# Reading the interface of a minibinder against a DUF3224 protein

The target is a DUF3224 domain-containing protein from Pseudomonadota: MSKIAKGEFTVSLKPLEFEGVATAAKLGRMSIDKQITGDLVATTQGQMITAMGEAQGSGVYTAVERVAGTLDDRQGSFALYHVGTMVRGAPSLSVKVVPDSGTDGLAGISGDFKIVIDNGKHLYEFAYSLPGVE

The starting design is a helical minibinder of 73 residues: DEQRERQARQMRRLIRVMERAEKAIKRGDKEEIERIMAKANPLERKALKLMLKYPDEIKSSQTVFGFVAGLMI

Backbone model:
């Protein structure tokens, strides 16, 4: 049985050089760092890789990040992976827990992390499961 | 659904705003940047601040796309 953690986060982005990749390849890399509050109180560190399509507003954005902190009174860490597409401006994003990435009180965690941007605020709903908590 | 379509409209507007800003930054048009900032919504304002923080990285559409994508995750 899954639980839902809710809250908000802020994100910091920094463009990075993409070593060994020509600029004409239309690939990009950025670091991402988050401060998460609410039912999940955590920081993250990670990186995003992007590939543009030929049409305006089309492409792929992918990322991995490590989340470290406290989720509903359980301390530990886990990783998230993002697969996002944009088709002429229309985004679609999937964010999931990396298999077997949970540590300490979060060992065995699985879940889906949904993001909604409301008036510039990043809101999340994290539907997660832990062994023996169901 | 309605929420998904609302999000798509927001992203298309954001992309247009940032492309207009990219052109203004590249030609040094400070007045156009100010006009864009004055009408920007909160998400667009965050995006514009990123572009202004990293002006040398705005060499092509890859960086603009990266900022848009990064604000979605």
């Amino acid at each position: 049985m899954s639980k839902i953690a809710k809250g908000e986060f802020t994100v910091s982005l920094k463009p990075l050089e993409f070593e060994g990749v020509a600029t004409a390849a239309k690939l990009g890399r950025m670091s991402i760092d988050k401060q998460i509050t609410g039912d999940l109180v955590a920081t993250t560190q990670g990186q995003m890789i992007t590939a543009m399509g030929e049409a305006q507003g089309s492409g792929v954005y992918t990322a991995v990040e490590r989340v470290a902190g406290t989720l509903d009174d359980r301390q530990g860490s886990f990783a998230l992976y993002h697969v996002g597409t944009m088709v002429r401006g229309a985004p679609s994003l999937s964010v999931k827990v990396v298999p077997d990435s949970g540590t300490d009180g979060l060992a065995g965690i699985s879940g889906d992390f949904k993001i909604v941007i409301d008036n510039g605020k990043h809101l999340y709903e994290f539907a997660y499961s832990l062994p023996g908590v169901e | 659904d309605e929420q998904r379509e609302r999000q798509a409209r927001q992203m298309r507007r954001l992309i247009r705003v940032m492309e207009r800003a990219e052109k203004a930054i590249k030609r040094g048009d400070k007045e156009e940047i100010e006009r864009i900032m004055a009408k920007a919504n909160p998400l667009e304002r965050k995006a514009l601040k990123l572009m202004l923080k990293y002006p040398d990285e705005i060499k092509s559409s890859q960086t603009v796309f990266g900022f848009v994508a990064g604000l979605m995750i």

The site lies mostly on the target's β-strands. The binder's fourth helix and tail cover a largely hydrophobic surface that includes target Met30, Met48, Met52, Tyr61 and Met86. Its first helix runs past target Pro91 and Gln56, and its third past target Ile117 and Leu13.

All structures and changes in binding described here are computed, and none is measured. Each design is made from the current lead, initially the starting design, and compared with it. Edited residues always belong to the binder.

## The fourth helix on the strands

The first design changes proline 42 to valine, lysine 46 to isoleucine, phenylalanine 65 to isoleucine and phenylalanine 67 to tyrosine. Predicted binding is greatly reduced. In the current lead, both phenylalanines lie against target methionines, binder Pro42 meets target Asn119, and binder Lys46 hydrogen-bonds to the backbone of target Gly120. The edited binder cannot be placed reliably, so its contacts offer no explanation.

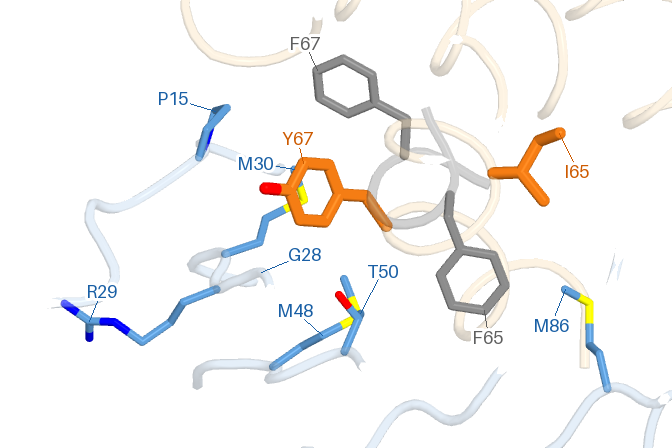
Phenylalanine 65 to isoleucine and phenylalanine 67 to tyrosine, with old side chains gray, new ones orange, and target residues including Pro15, Met30 and Met86 blue. Throughout, dashed lines are the polar contacts of just the one model drawn; a bond that most other predictions lack is treated as absent in the text.

Changing phenylalanine 67 to isoleucine leaves predicted binding about the same. The ring rests on target Pro15 and Met30, whereas isoleucine only grazes target Leu13 and Met30. Elsewhere, binder Ile15 gains target Gln56. An aromatic ring seems dispensable here, but the edit is not kept.

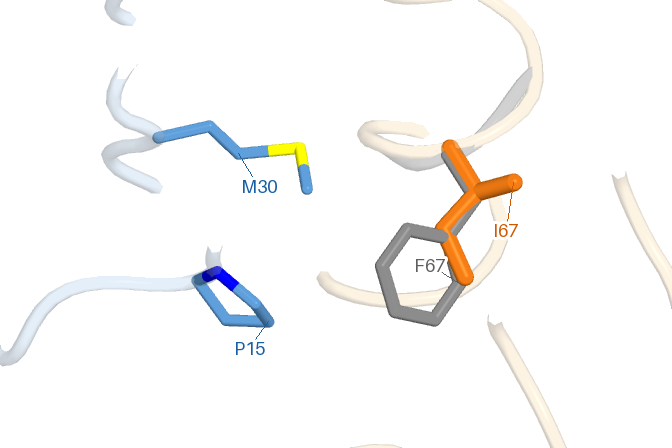
Phenylalanine 67 to isoleucine, beside target Pro15 and Met30.

With phenylalanine 65 to leucine, the modelled interaction gets weaker. The ring spans target Thr50, Met52, Ser58, Gly59 and Met86, of which leucine keeps only Met52 and Ser58. Binder Ser61 and Met72 also lose contacts. Leucine is hydrophobic too, but probably lacks the broad, flat face needed to cover this patch.

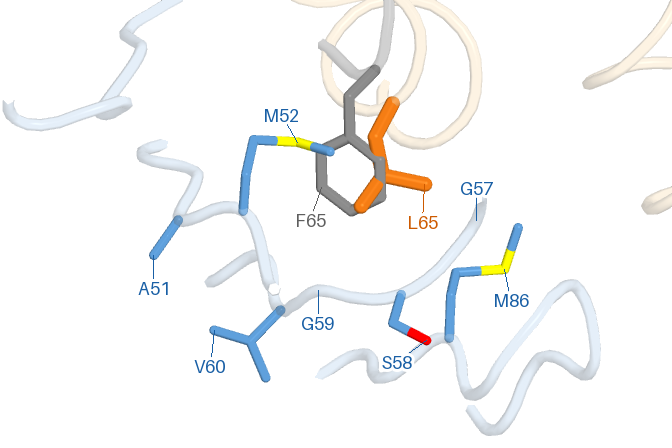
Phenylalanine 65 to leucine, near target Met52, Ser58, Gly59 and Met86.

Leucine 43 to alanine, lysine 46 to glutamate, tyrosine 54 to histidine and methionine 72 to leucine together give a poorer predicted binder. Binder positions 43 and 72 both let go of target Ile117, and position 46 loses its hydrogen bond. Binder Leu72 also trades target Tyr61 for Met86. A new hydrogen bond from binder His54 to the backbone of target Leu13 apparently does not compensate.

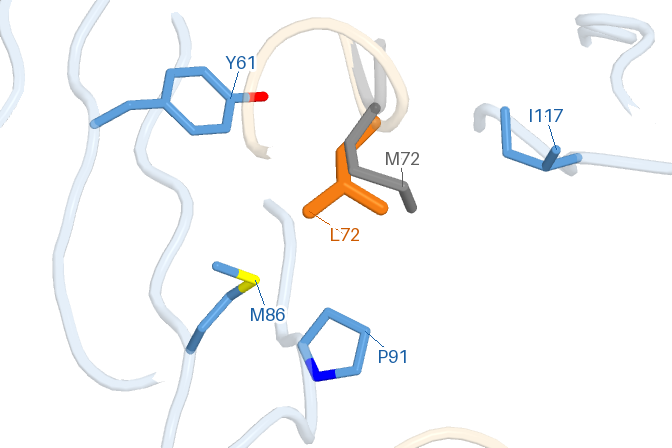
Methionine 72 to leucine, among target Tyr61, Met86, Pro91 and Ile117.

Changing alanine 69 to methionine improves predicted binding. Alanine reaches only target Met48 and Tyr61, while methionine keeps both and adds Thr50, Val60 and Met86. Its long, flexible side chain probably fills hydrophobic space that a methyl group leaves open. Around it, binder Met72 gains target Met86 as binder Phe65 gives it up. This design becomes the current lead.

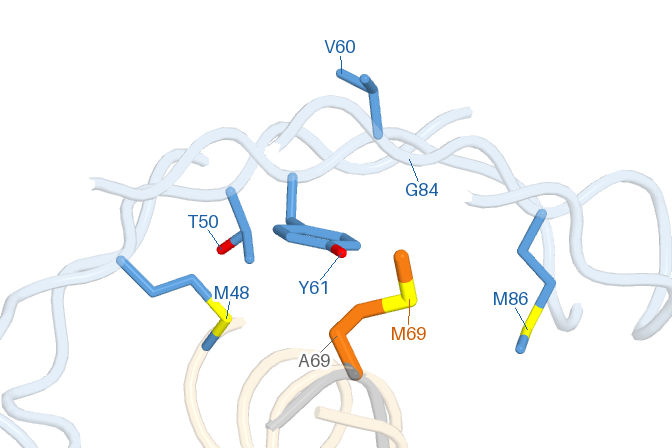
Alanine 69 to methionine, among target Met48, Thr50, Val60, Tyr61 and Met86.

The next design combines glutamine 10 to arginine, glutamate 57 to leucine, phenylalanine 65 to leucine and leucine 71 to phenylalanine. The modelled interaction gets much weaker. Binder Leu65 loses target Thr50 and Gly59, and binder Phe71 keeps its backbone hydrogen bond to target His122 but leaves Leu13. Contacts at positions 10 and 57 are unchanged. Leu65 probably contributes, given its effect alone, though its share is unknown.

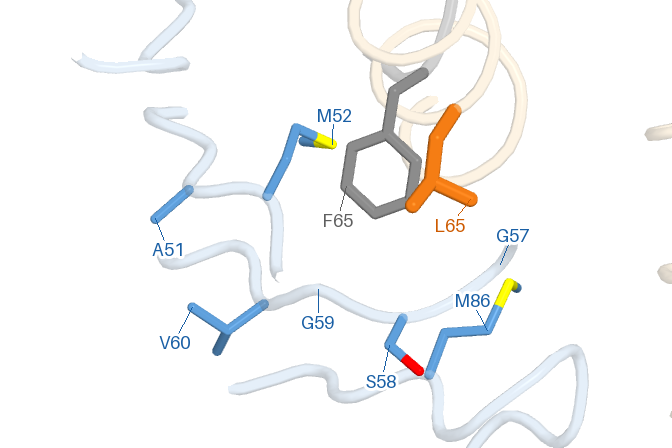
Phenylalanine 65 to leucine, beside target Met52, Gly57, Ser58 and Gly59.

## The tail and the loop after the third helix

Glutamine 7 to methionine, serine 61 to proline, glutamine 62 to histidine and isoleucine 73 to valine leave predicted binding essentially unchanged. Binder Met7 settles against target Pro91 and Ile117, while His62 loses glutamine's hydrogen bond to the backbone of target Thr23. Binder Pro61 still meets target Met52, and Val73 preserves the tail's contacts with target Lys34, Tyr61 and His82. Gains and losses may cancel, and the current lead stays.

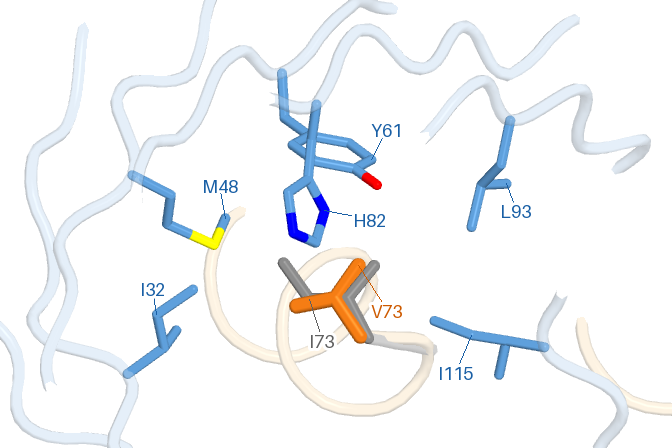
Isoleucine 73 to valine, among target Ile32, Tyr61 and His82.

Tyrosine 54 to tryptophan makes a poorer predicted binder. Locally it looks favorable, keeping target Lys14 and Pro15 and adding a hydrogen bond to the Leu13 backbone. Contacts shift elsewhere, however: despite some gains, binder Leu50 loses target Leu13 and binder Leu43 loses target Ile117. The larger ring may disturb how the third helix sits.

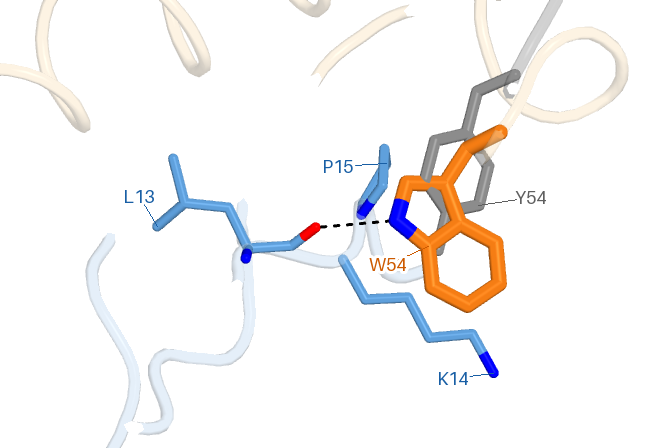
Tyrosine 54 to tryptophan, beside target Leu13, Lys14 and Pro15.

## The central methionines and the first helix

With alanine 8 to isoleucine, tyrosine 54 to phenylalanine, glutamine 62 to methionine and methionine 72 to glutamate, predicted binding is sharply reduced. Binder Met72 lies among target Met86, Pro91 and Leu93, whereas glutamate makes only faint contacts. A charge is probably costly in such nonpolar surroundings. Binder Met62 also loses the hydrogen bond to target Thr23, so the cause is not isolated. Positions 8 and 54 keep their partners.

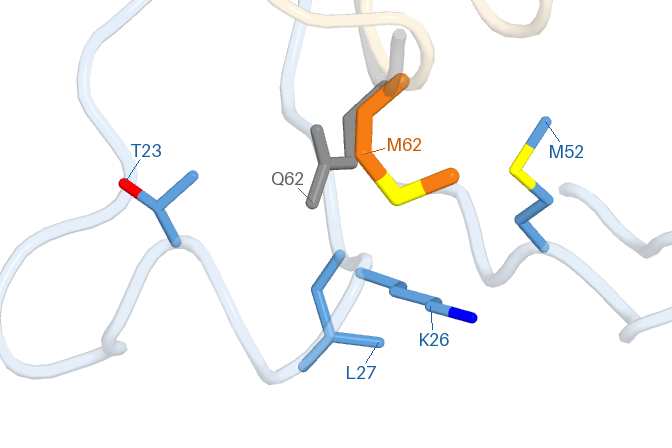
Glutamine 62 to methionine, near target Thr23, Lys26, Leu27 and Met52.

Another design changes glutamine 3 to glutamate, arginine 12 to glutamate, lysine 46 to alanine and methionine 69 to arginine. It is a far poorer predicted binder. Binder Arg69 retains target Tyr61 and Met86 but loses Met48, Thr50 and Val60. Hydrogen bonds from binder positions 12 and 46 to the target backbone at Arg88 and Gly120 vanish, as does position 3's light touch on target Val116. Both the central charge and the lost bonds may matter.

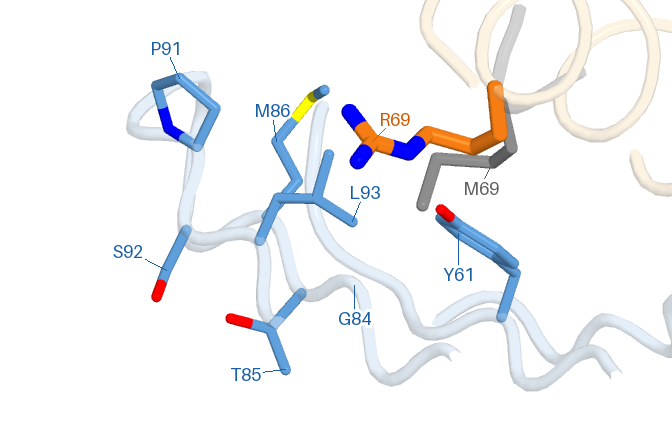
Methionine 69 to arginine, near target Tyr61, Met86 and Pro91.

After glutamate 19 to glutamine, the modelled interaction is about as strong as before. Either side chain lies against target Gln56 and hydrogen-bonds to it, suggesting that this contact needs no negative charge. The current lead keeps Glu19.

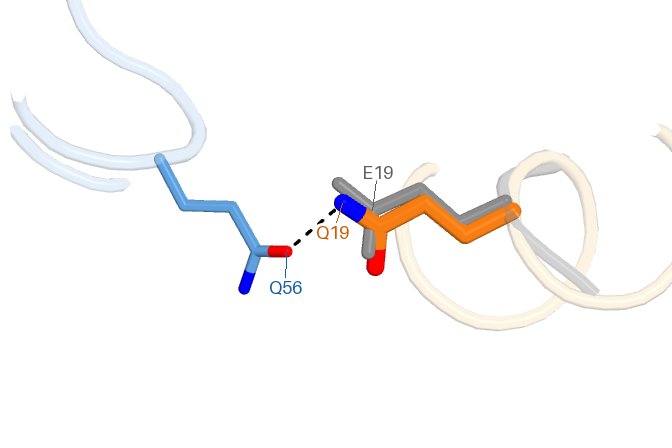
Glutamate 19 to glutamine, beside target Gln56.

## The start of the fourth helix and its neighbors

Alanine 8 to threonine, serine 60 to aspartate, glutamine 62 to asparagine and threonine 63 to valine together make the modelled interaction stronger. The shorter Asn62 gives up target Met52 but keeps Lys26, Leu27 and the bond to the Thr23 backbone. Binder Val63 meets target Pro15 as threonine does, and its wholly nonpolar surface may suit that ring better. Binder Thr8 stays on target Ala90, Asp60 brushes target Thr23, and the binder's unedited Gln10 gains a hydrogen bond to the backbone of target Ile117. No single edit can be credited, and all four pass into the current lead.

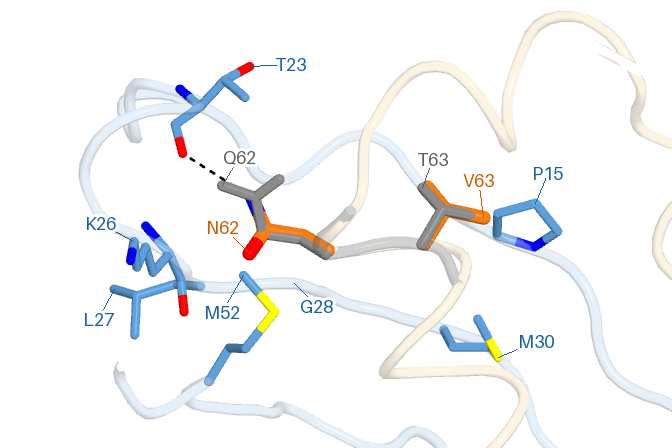
Glutamine 62 to asparagine and threonine 63 to valine, near target Pro15, Thr23, Lys26 and Leu27.

Combining glutamine 7 to isoleucine, glutamine 10 to serine, phenylalanine 67 to serine and leucine 71 to phenylalanine greatly reduces predicted binding. Both glutamines' hydrogen bonds to the backbone of target Ile117 disappear. Binder Ser67 leaves target Pro15 and scarcely reaches Met30, while binder Phe71 keeps leucine's contacts. Since isoleucine is tolerated at position 67 with similarly light contact, serine's polarity or the lost bonds may matter more than the missing ring.

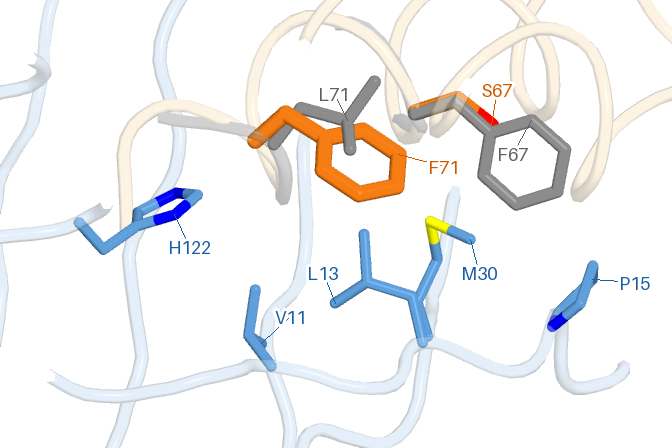
Leucine 71 to phenylalanine and phenylalanine 67 to serine, near target Leu13, Pro15, Met30 and His122.

With valine 63 to methionine, the modelled interaction gets weaker. The side chain moves from target Pro15 to Met30. Next door, binder Asn62 loses target Leu27 and its bond to Thr23, and binder Phe65 exchanges target Thr50 for Gly57 and Met86. Extra length here seems to displace the neighbors.

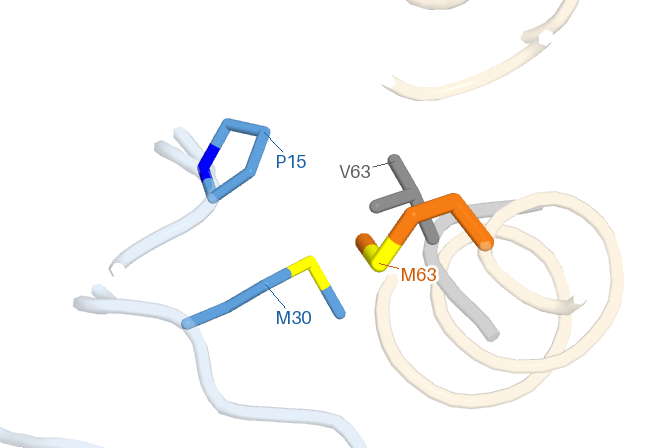
Valine 63 to methionine, beside target Pro15 and Met30.

Proline 42 to valine, leucine 43 to valine, tyrosine 54 to phenylalanine and asparagine 62 to valine yield a poorer predicted binder. Binder Val62 adds target Gly28 and Met52, but its side chain cannot hydrogen-bond to Thr23. Binder Val43 hardly reaches target Ile117, which binder Gln10 also loses. Positions 42 and 54 keep their partners, so the losses at target Thr23 and Ile117 are plausible causes.

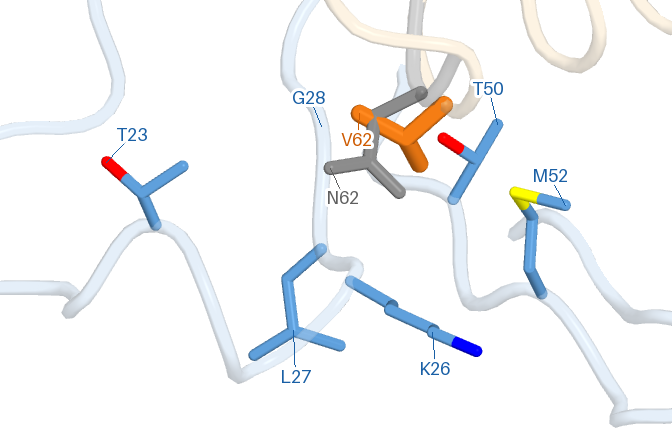
Asparagine 62 to valine, near target Thr23, Lys26, Leu27, Gly28 and Met52.

Changing phenylalanine 65 to tyrosine reduces predicted binding. Tyrosine keeps target Met52, Ser58 and Gly59 and hydrogen-bonds to the Gly59 backbone, but loses Thr50. The new bond may not repay that loss and the cost of taking a hydroxyl out of water.

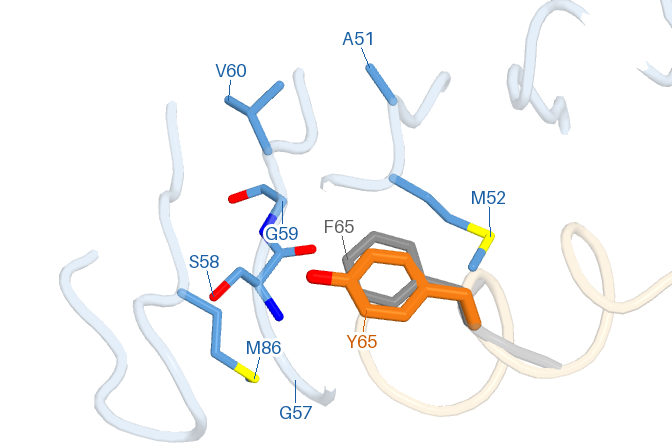
Phenylalanine 65 to tyrosine, near target Met52, Ser58 and Gly59.

## The whole interface

The best design carries alanine 69 to methionine, alanine 8 to threonine, serine 60 to aspartate, glutamine 62 to asparagine and threonine 63 to valine. It is a far better predicted binder than the start, and its interface is modelled with confidence.

Its sequence is: DEQRERQTRQMRRLIRVMERAEKAIKRGDKEEIERIMAKANPLERKALKLMLKYPDEIKDSNVVFGFVMGLMI

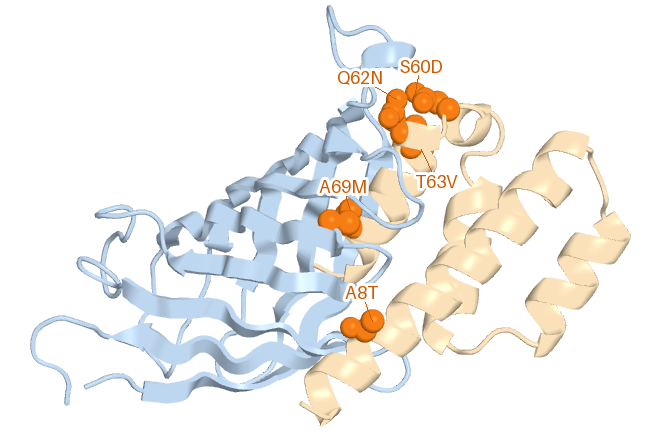
The whole final complex, with the target pale blue, the binder pale orange and side chains that differ from the start as orange spheres.

The predictions favor a binder whose fourth helix fits closely to the target's hydrophobic strands. Single edits give the clearest guidance: a long, flexible methionine at binder position 69, phenylalanine over leucine or tyrosine at 65, and compact valine over methionine at 63. Combined edits suggest, less firmly, keeping nonpolar Met72, Leu71 and Leu43 on the binder, along with the side chains at 7, 10, 12, 46 and 62 that donate hydrogen bonds to the target's backbone.

There appears to be latitude for isoleucine at binder position 67, glutamine at 19 and perhaps valine at 73. The predictions disfavor extra bulk at 54 and 63, and probably charges at 69 and 72. They also caution against adding a hydrogen bond at the expense of existing packing, as with tryptophan at 54 or tyrosine at 65.